Q: The target is the TfoX N-terminal domain-containing protein from Opitutaceae: MKTPKPTNRHLWLLDPLADEPTLIVRSMFVGQAVYLDGRMVLYLADRAEPWRGVCVPMERDQHPALIAELPALAPHPELPKWLYLPESADTFERDAEWLVSRIQARDSRIGITPTPKKPKRHNPLEQNAGL

The starting design is an 80-residue minibinder: SDEDEKLGFSPEAVEEIWDIVDEMGDLMQDVYYFDDPEEKRRMIRRLKELIAEGKRRFPGSLRMQRMIRFAEKFIREMEQ

Folding the sequences together gives this model.
Amino acid sequence: MKTPKPTNRHLWLLDPLADEPTLIVRSMFVGQAVYLDGRMVLYLADRAEPWRGVCVPMERDQHPALIAELPALAPHPELPKWLYLPESADTFERDAEWLVSRIQARDSRIGITPTPKKPKRHNPLEQNAGL
Amino acid sequence: SDEDEKLGFSPEAVEEIWDIVDEMGDLMQDVYYFDDPEEKRRMIRRLKELIAEGKRRFPGSLRMQRMIRFAEKFIREMEQ
């Protein structure tokens, strides 16, 4: 028995990624976390503001470049490392589709690698650091 | 332009606040990716340590206050 699919209203945005062999979608908090190539690239939320729209996980130093291309993006008010595109934005669907096209193209500005990609610390050194 | 700088925090303190806030966000983001319960527990423990550090070092920071409020809600939901 497979895990039931979430009923998030924004899941249609992922249709262009449906054939990507590394796509993973998981429930996370009140929404859906989207991973591609082991990187978290999108978060879909359909609750009340400020969790109604899409969030873009990314390094903060990439914020200005992406905001310049999509001025409706802004740091999320509760998790400011993520950029947020609210559903209420006048151009929400077009801008969200643009973001997905960038994700499909592997835009290096978008995404955060979970812990295994943090600076390698060879824990044998810490385990033998006193050795 | 930084809200904490407007409250009188030095540029160095603002940078430290952001460092803590960023690590907290990384932990909350990462805890759902891994299925290992022990690793999740270590991440939640680290998140709690950062909450305590933020409360101790930067109690007047607006950015820290909002992130702590969010992180505490996150922990409550994870531990239910």

How does it sit?

A: Every structure and outcome here is computed, with nothing measured in a lab. The binder's helix 2 runs from target R60 and K81 to the loop around target P114. Its helix 4 lies against target F29, W51 and loop 77–79.

Q: The first mutant is F70H. Binder F70, in helix 4, rests against target F29, W51 and E78. Which binds more strongly, mutant or start?

A: The start, by a wide predicted margin. The mutant finds no reliable placement. Histidine is smaller and more polar, probably a poor match for the target's aromatic rings.

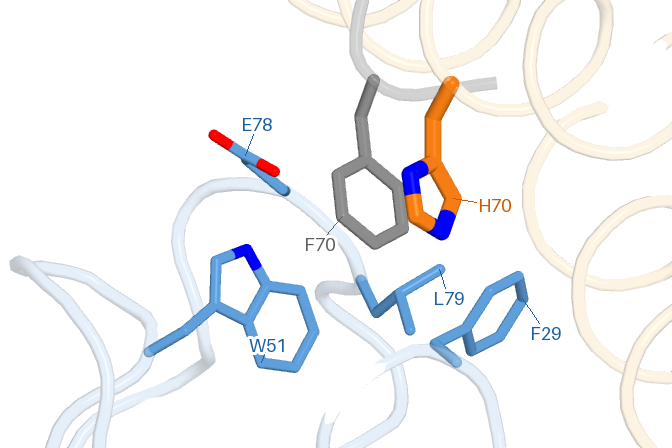
F70H beside target F29, W51, E78 and L79, with the old side chain gray, the new one orange and target residues blue. Throughout, dashed lines are the polar contacts of just the one model drawn; the text follows the consensus of the predictions, so the two can differ.

Q: In helix 2, D22 and D26 form salt bridges with target R60 and K81 respectively, and D22 also leans on both. Does D22E/D26E weaken the interaction?

A: Yes, the prediction is weaker. Both bridges survive, but position 22 loses its packing and binder D30 loses its hold on target P114 and T115. The longer acids may shift the helix.

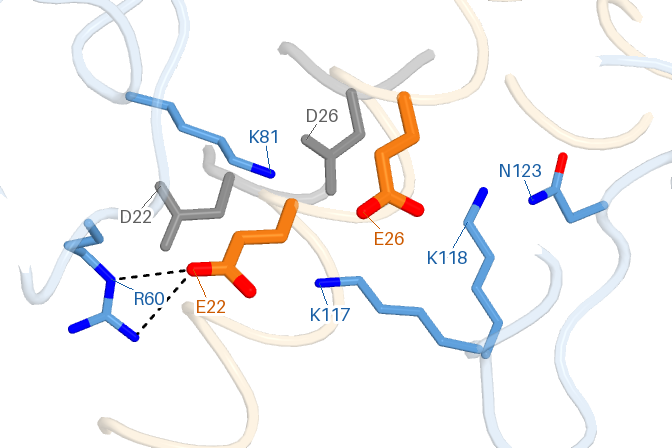
D22E/D26E with target R60, K81, K117, K118 and N123.

Q: Y33, in helix 2, touches target Y35 and P114 and hydrogen-bonds through its backbone to target R26. Is Y33E a weaker or stronger partner?

A: Apparently neither, as modelled. Glutamate keeps the packing and trades the R26 bond for one to Y35. Binder Q29 leaves target W82, while binder D19 pairs with target R60, so gains and losses may cancel.

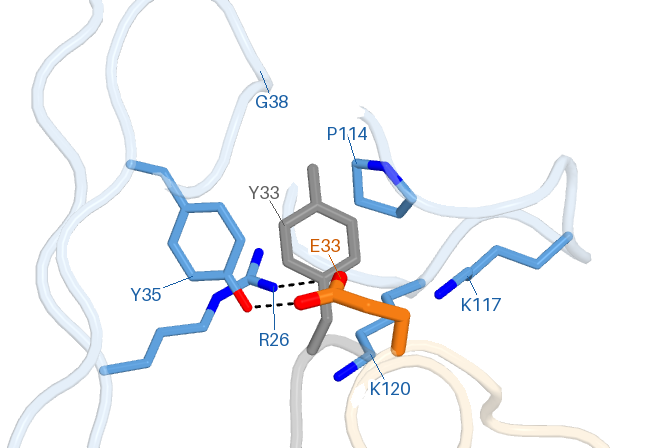
Y33E with target R26, Y35, G38, P114, K117 and K120.

Q: Would F70E, replacing the ring against target F29, W51 and E78, bind less well?

A: Yes, much less well in the prediction, with no dependable pose. It probably puts a charge against aromatic surface, close to the like charge of E78.

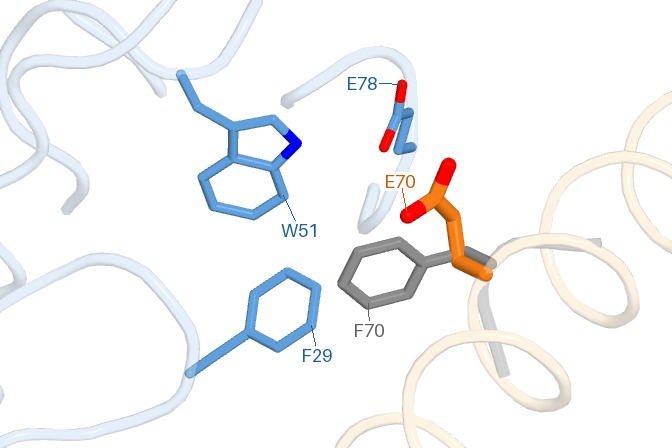
F70E, laid onto the earlier design's pose, with target F29, W51 and E78.

Q: F34, in the loop after helix 2, lies along target P114, T115 and P116, and E77 in helix 4 touches target F29. How would you characterise F34Y/E77A?

A: Predicted binding is unchanged. Tyrosine contacts P114 and K117 and hydrogen-bonds to the T115 backbone. Alanine still reaches F29, suggesting that contact needs no acid.

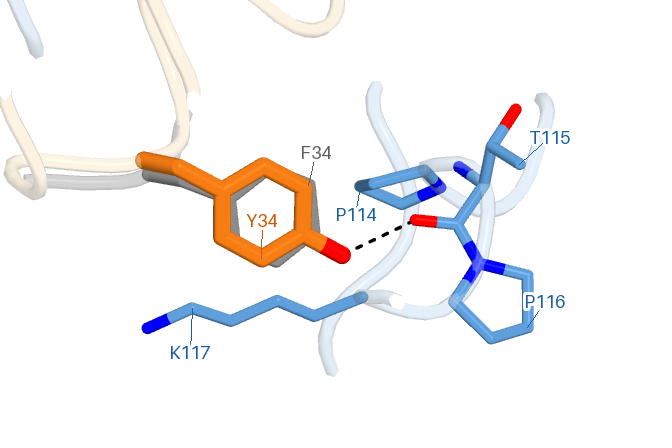
F34Y with target P114, T115, P116 and K117.

Q: F70Y adds a hydroxyl to the ring facing target F29, W51 and E78. How does it rank against the start?

A: The start is predicted to bind far more strongly, and the mutant's placement is uncertain. Being aromatic seems insufficient; a polar tip may be hard to accommodate here.

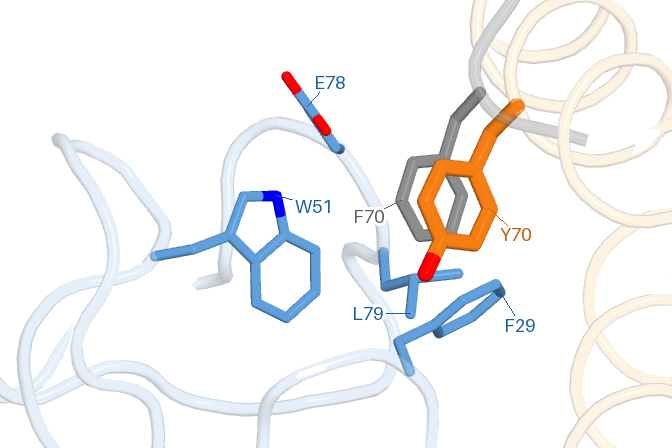
F70Y with target F29, W51, E78 and L79.

Q: Binder loop residue D35 grazes target R26, and E77 touches target F29. Does D35N/E77D weaken the interaction?

A: No, the computed interaction is essentially unaffected. Both new residues keep those contacts, so neither the charge at 35 nor the length at 77 looks critical.

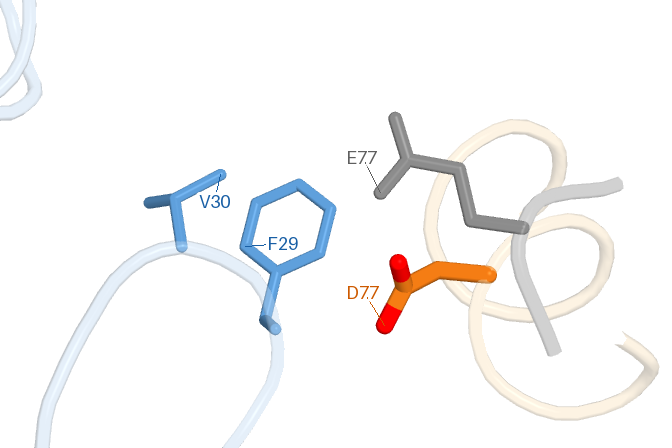
E77D with target F29 and V30.

Q: Is F34Y alone, where phenylalanine lies along target P114 to P116, a weaker or stronger partner?

A: Neither, by prediction. Tyrosine again bonds to the T115 backbone and exchanges P116 for K117. Either ring seems to suit this loop.

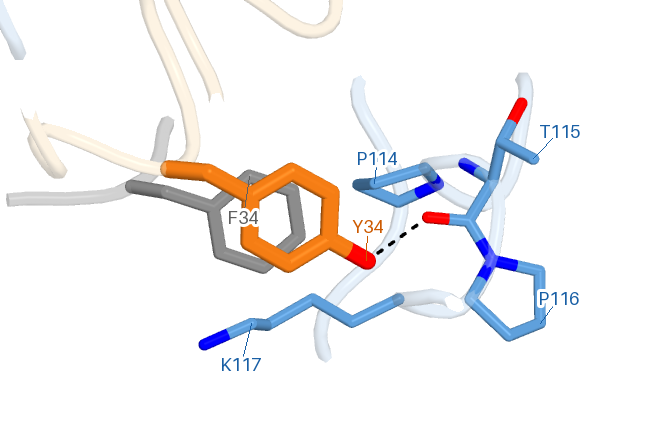
F34Y with target P114, T115, P116 and K117.

Q: Y32, in helix 2, sits against target M28 and F29 and hydrogen-bonds to the F29 backbone. E77 also touches target F29. Would Y32K/E77Q bind less well?

A: Yes, far less well, it is predicted, and no convincing complex forms. Position 77 has tolerated other swaps, so I suspect the lysine beside nonpolar residues, though it is not tested alone.

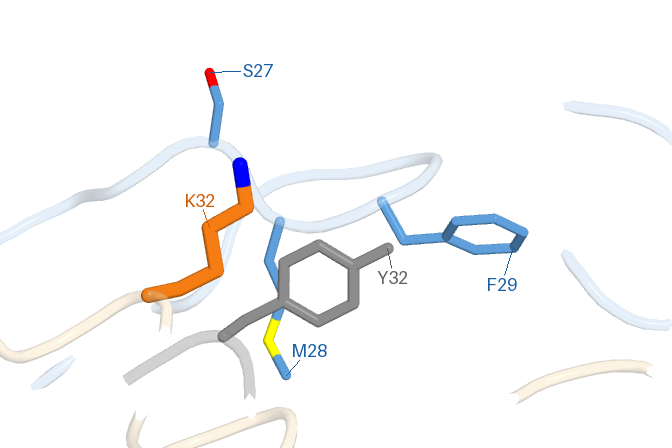
Y32K with target S27, M28 and F29.

Q: In helix 2, V14 has no lasting target contact and V21 only brushes target P80. What is the outcome of V14L/V21S?

A: Predicted binding improves, making this the working design. Neither new residue holds a target contact, and binder D22 stops packing against target R60, so the contacts don't explain the gain.

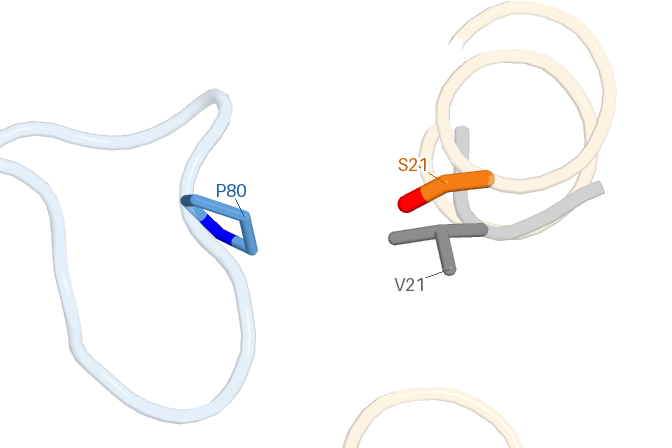
V21S with target P80.

Q: Binder M28, in helix 2, skims target M28 and L79, while F74 in helix 4 rests on target F29. Which binds more strongly, M28N/F74Y or the working design?

A: The working design, by far, according to the prediction. The mutant has no trustworthy pose. Both swaps add polarity near a greasy patch, and either could be responsible.

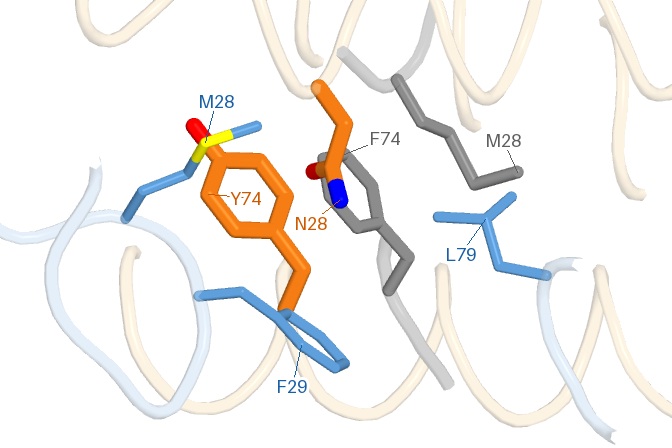
M28N/F74Y with target M28, F29 and L79.

Q: In the working design, D35 forms a salt bridge with target R26, and F70 touches target F29, W51, E78 and L79. Does D35R/F70Y weaken the interaction?

A: Yes, severely in the model, leaving the placement unresolved. Arginine might repel R26, but F70Y alone has a similar effect on the start, so D35R's share is unknown.

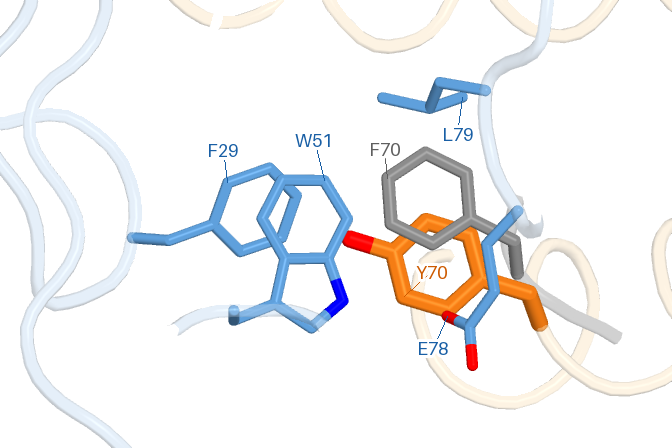
F70Y with target F29, W51, E78 and L79.

Q: E39, in helix 3, lightly touches target P116 and K117. Is E39P a weaker or stronger partner?

A: Much weaker, the prediction says. Proline keeps no steady contact, and binder K73 loses a salt bridge with target E78. That seems little for such a drop; proline, lacking a backbone NH, may distort the helix.

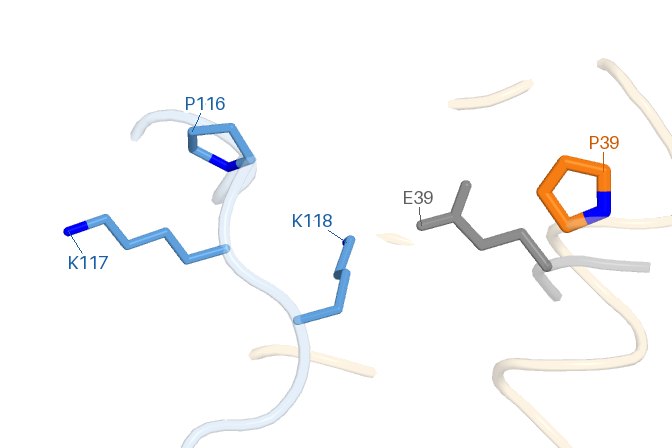
E39P with target P116, K117 and K118.

Q: W18, in helix 2, lies against target R60 and P80, while M78 in helix 4 makes no regular target contact. Would W18Q/M78Y bind less well?

A: No, it is predicted to bind far better and becomes the working design. Glutamine keeps only R60, and Y78 stays off the target. Binder E39 gains contact with target P116, while binder R63 nears the like charge of R60. A smaller polar residue may suit this charged edge, but the contacts explain little, and neither swap can take sole credit.

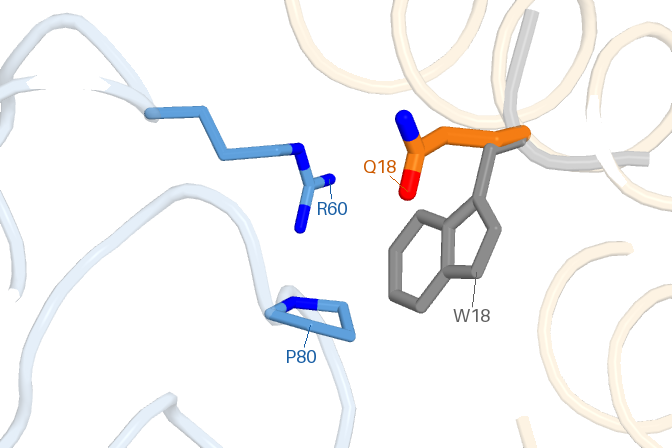
W18Q with target R60 and P80.

Q: G25, in helix 2, hardly reaches target L79. How would you characterise G25Q?

A: Predicted binding improves, and the swap is carried forward. Glutamine packs against target L79 and K81 and hydrogen-bonds to both backbones, while binder D22 and D26 settle against K81. Some contacts lapse, including binder E77 with target F29, but the side chain likely fills a gap and satisfies exposed backbone groups.

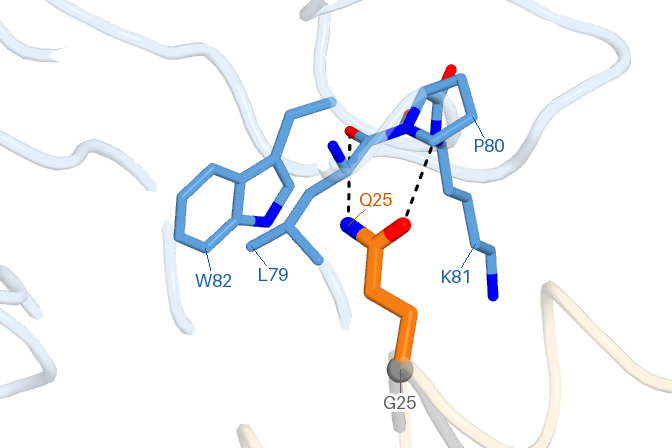
G25Q with target L79, P80, K81 and W82.

Q: Y32 now covers target S27, M28 and F29, with hydrogen bonds to R26 and F29, and F74 rests on target F29. How does Y32L/F74M rank against the working design?

A: The working design is predicted to bind more strongly. Methionine still touches F29, but leucine keeps only R26 and M28, and binder Q25 loses its bond to target L79. Removing both rings probably loosens the grip around F29.

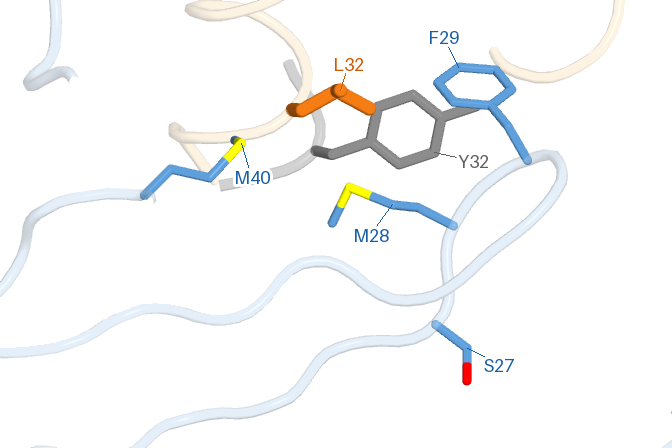
Y32L with target S27, M28, F29 and M40.

Q: Q29, in helix 2, touches target M28 and W82 and hydrogen-bonds to W82. Does Q29F/Y32I, which also replaces the tyrosine over target S27 to F29, weaken the interaction?

A: Yes, it is modelled as weaker. The phenylalanine spreads across target M28, F29, M40, Y43, L79 and W82, and isoleucine touches M28 and F29, but both positions lose their hydrogen bonds. Extra nonpolar contact apparently doesn't compensate.

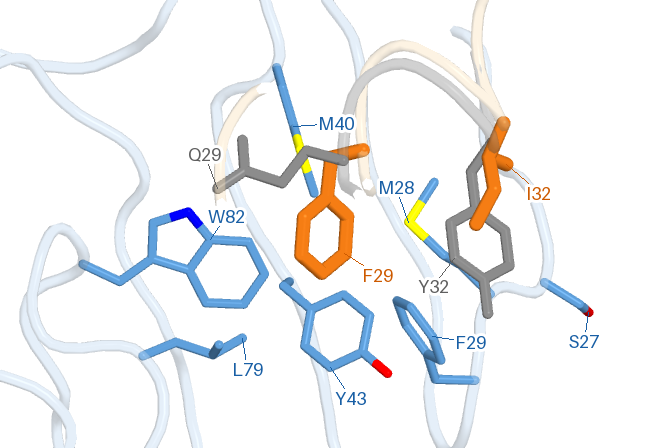
Q29F/Y32I with target S27, M28, F29, M40, Y43, L79 and W82.

Q: R42, in helix 3, lies along target K117 to P119 and bonds to the K117 backbone. F70 meets target F29, W51, E78 and L79. Is R42Q/F70W a weaker or stronger partner?

A: Apparently neither in the prediction, so the working design stays. Glutamine lets go of the target, while tryptophan keeps all of phenylalanine's partners. A large, mostly nonpolar ring seems acceptable at 70, though the swaps could offset each other.

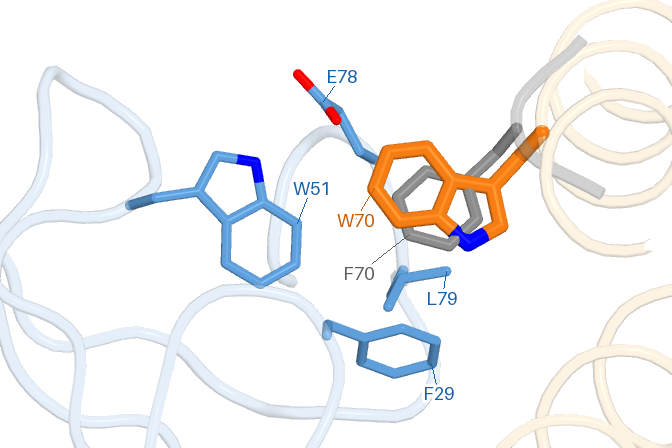
F70W with target F29, W51, E78 and L79.

Q: Which design is best overall?

A: The one carrying V14L/W18Q/V21S/G25Q/M78Y, with a confidently modelled interface and far better predicted binding than the start: SDEDEKLGFSPEALEEIQDISDEMQDLMQDVYYFDDPEEKRRMIRRLKELIAEGKRRFPGSLRMQRMIRFAEKFIREYEQ

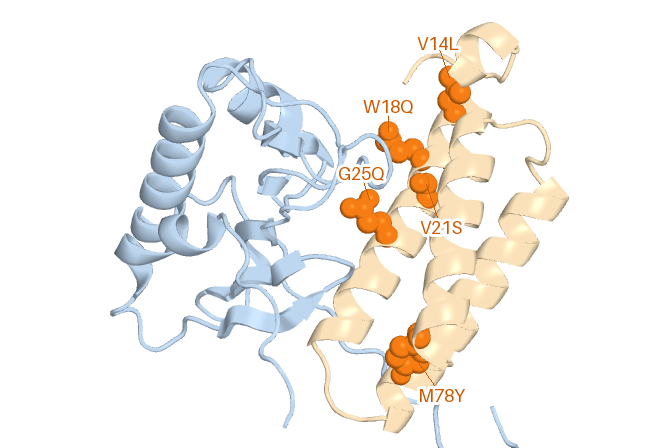
The final complex, with the target pale blue, the binder pale orange and side chains that differ from the start as orange spheres.

Q: What does this target want from a binder?

A: The predictions favor nonpolar rings around target F29. Binder position 70 suits phenylalanine, and possibly tryptophan, while histidine, glutamate and tyrosine fare very badly. Y32 and F74 look worth keeping, though that evidence comes from paired swaps.

Along helix 2, they favor glutamine at 25 to bond with the target's L79 and K81 backbone, Q29 against target W82, and short acids at 22 and 26 facing target R60 and K81. Q18 with Y78, and L14 with S21, help as pairs for unclear reasons. Binder positions 33, 34, 35 and 77 tolerate some variation. The predictions argue against proline at 39, added polarity around target F29, and trading hydrogen bonds for nonpolar bulk.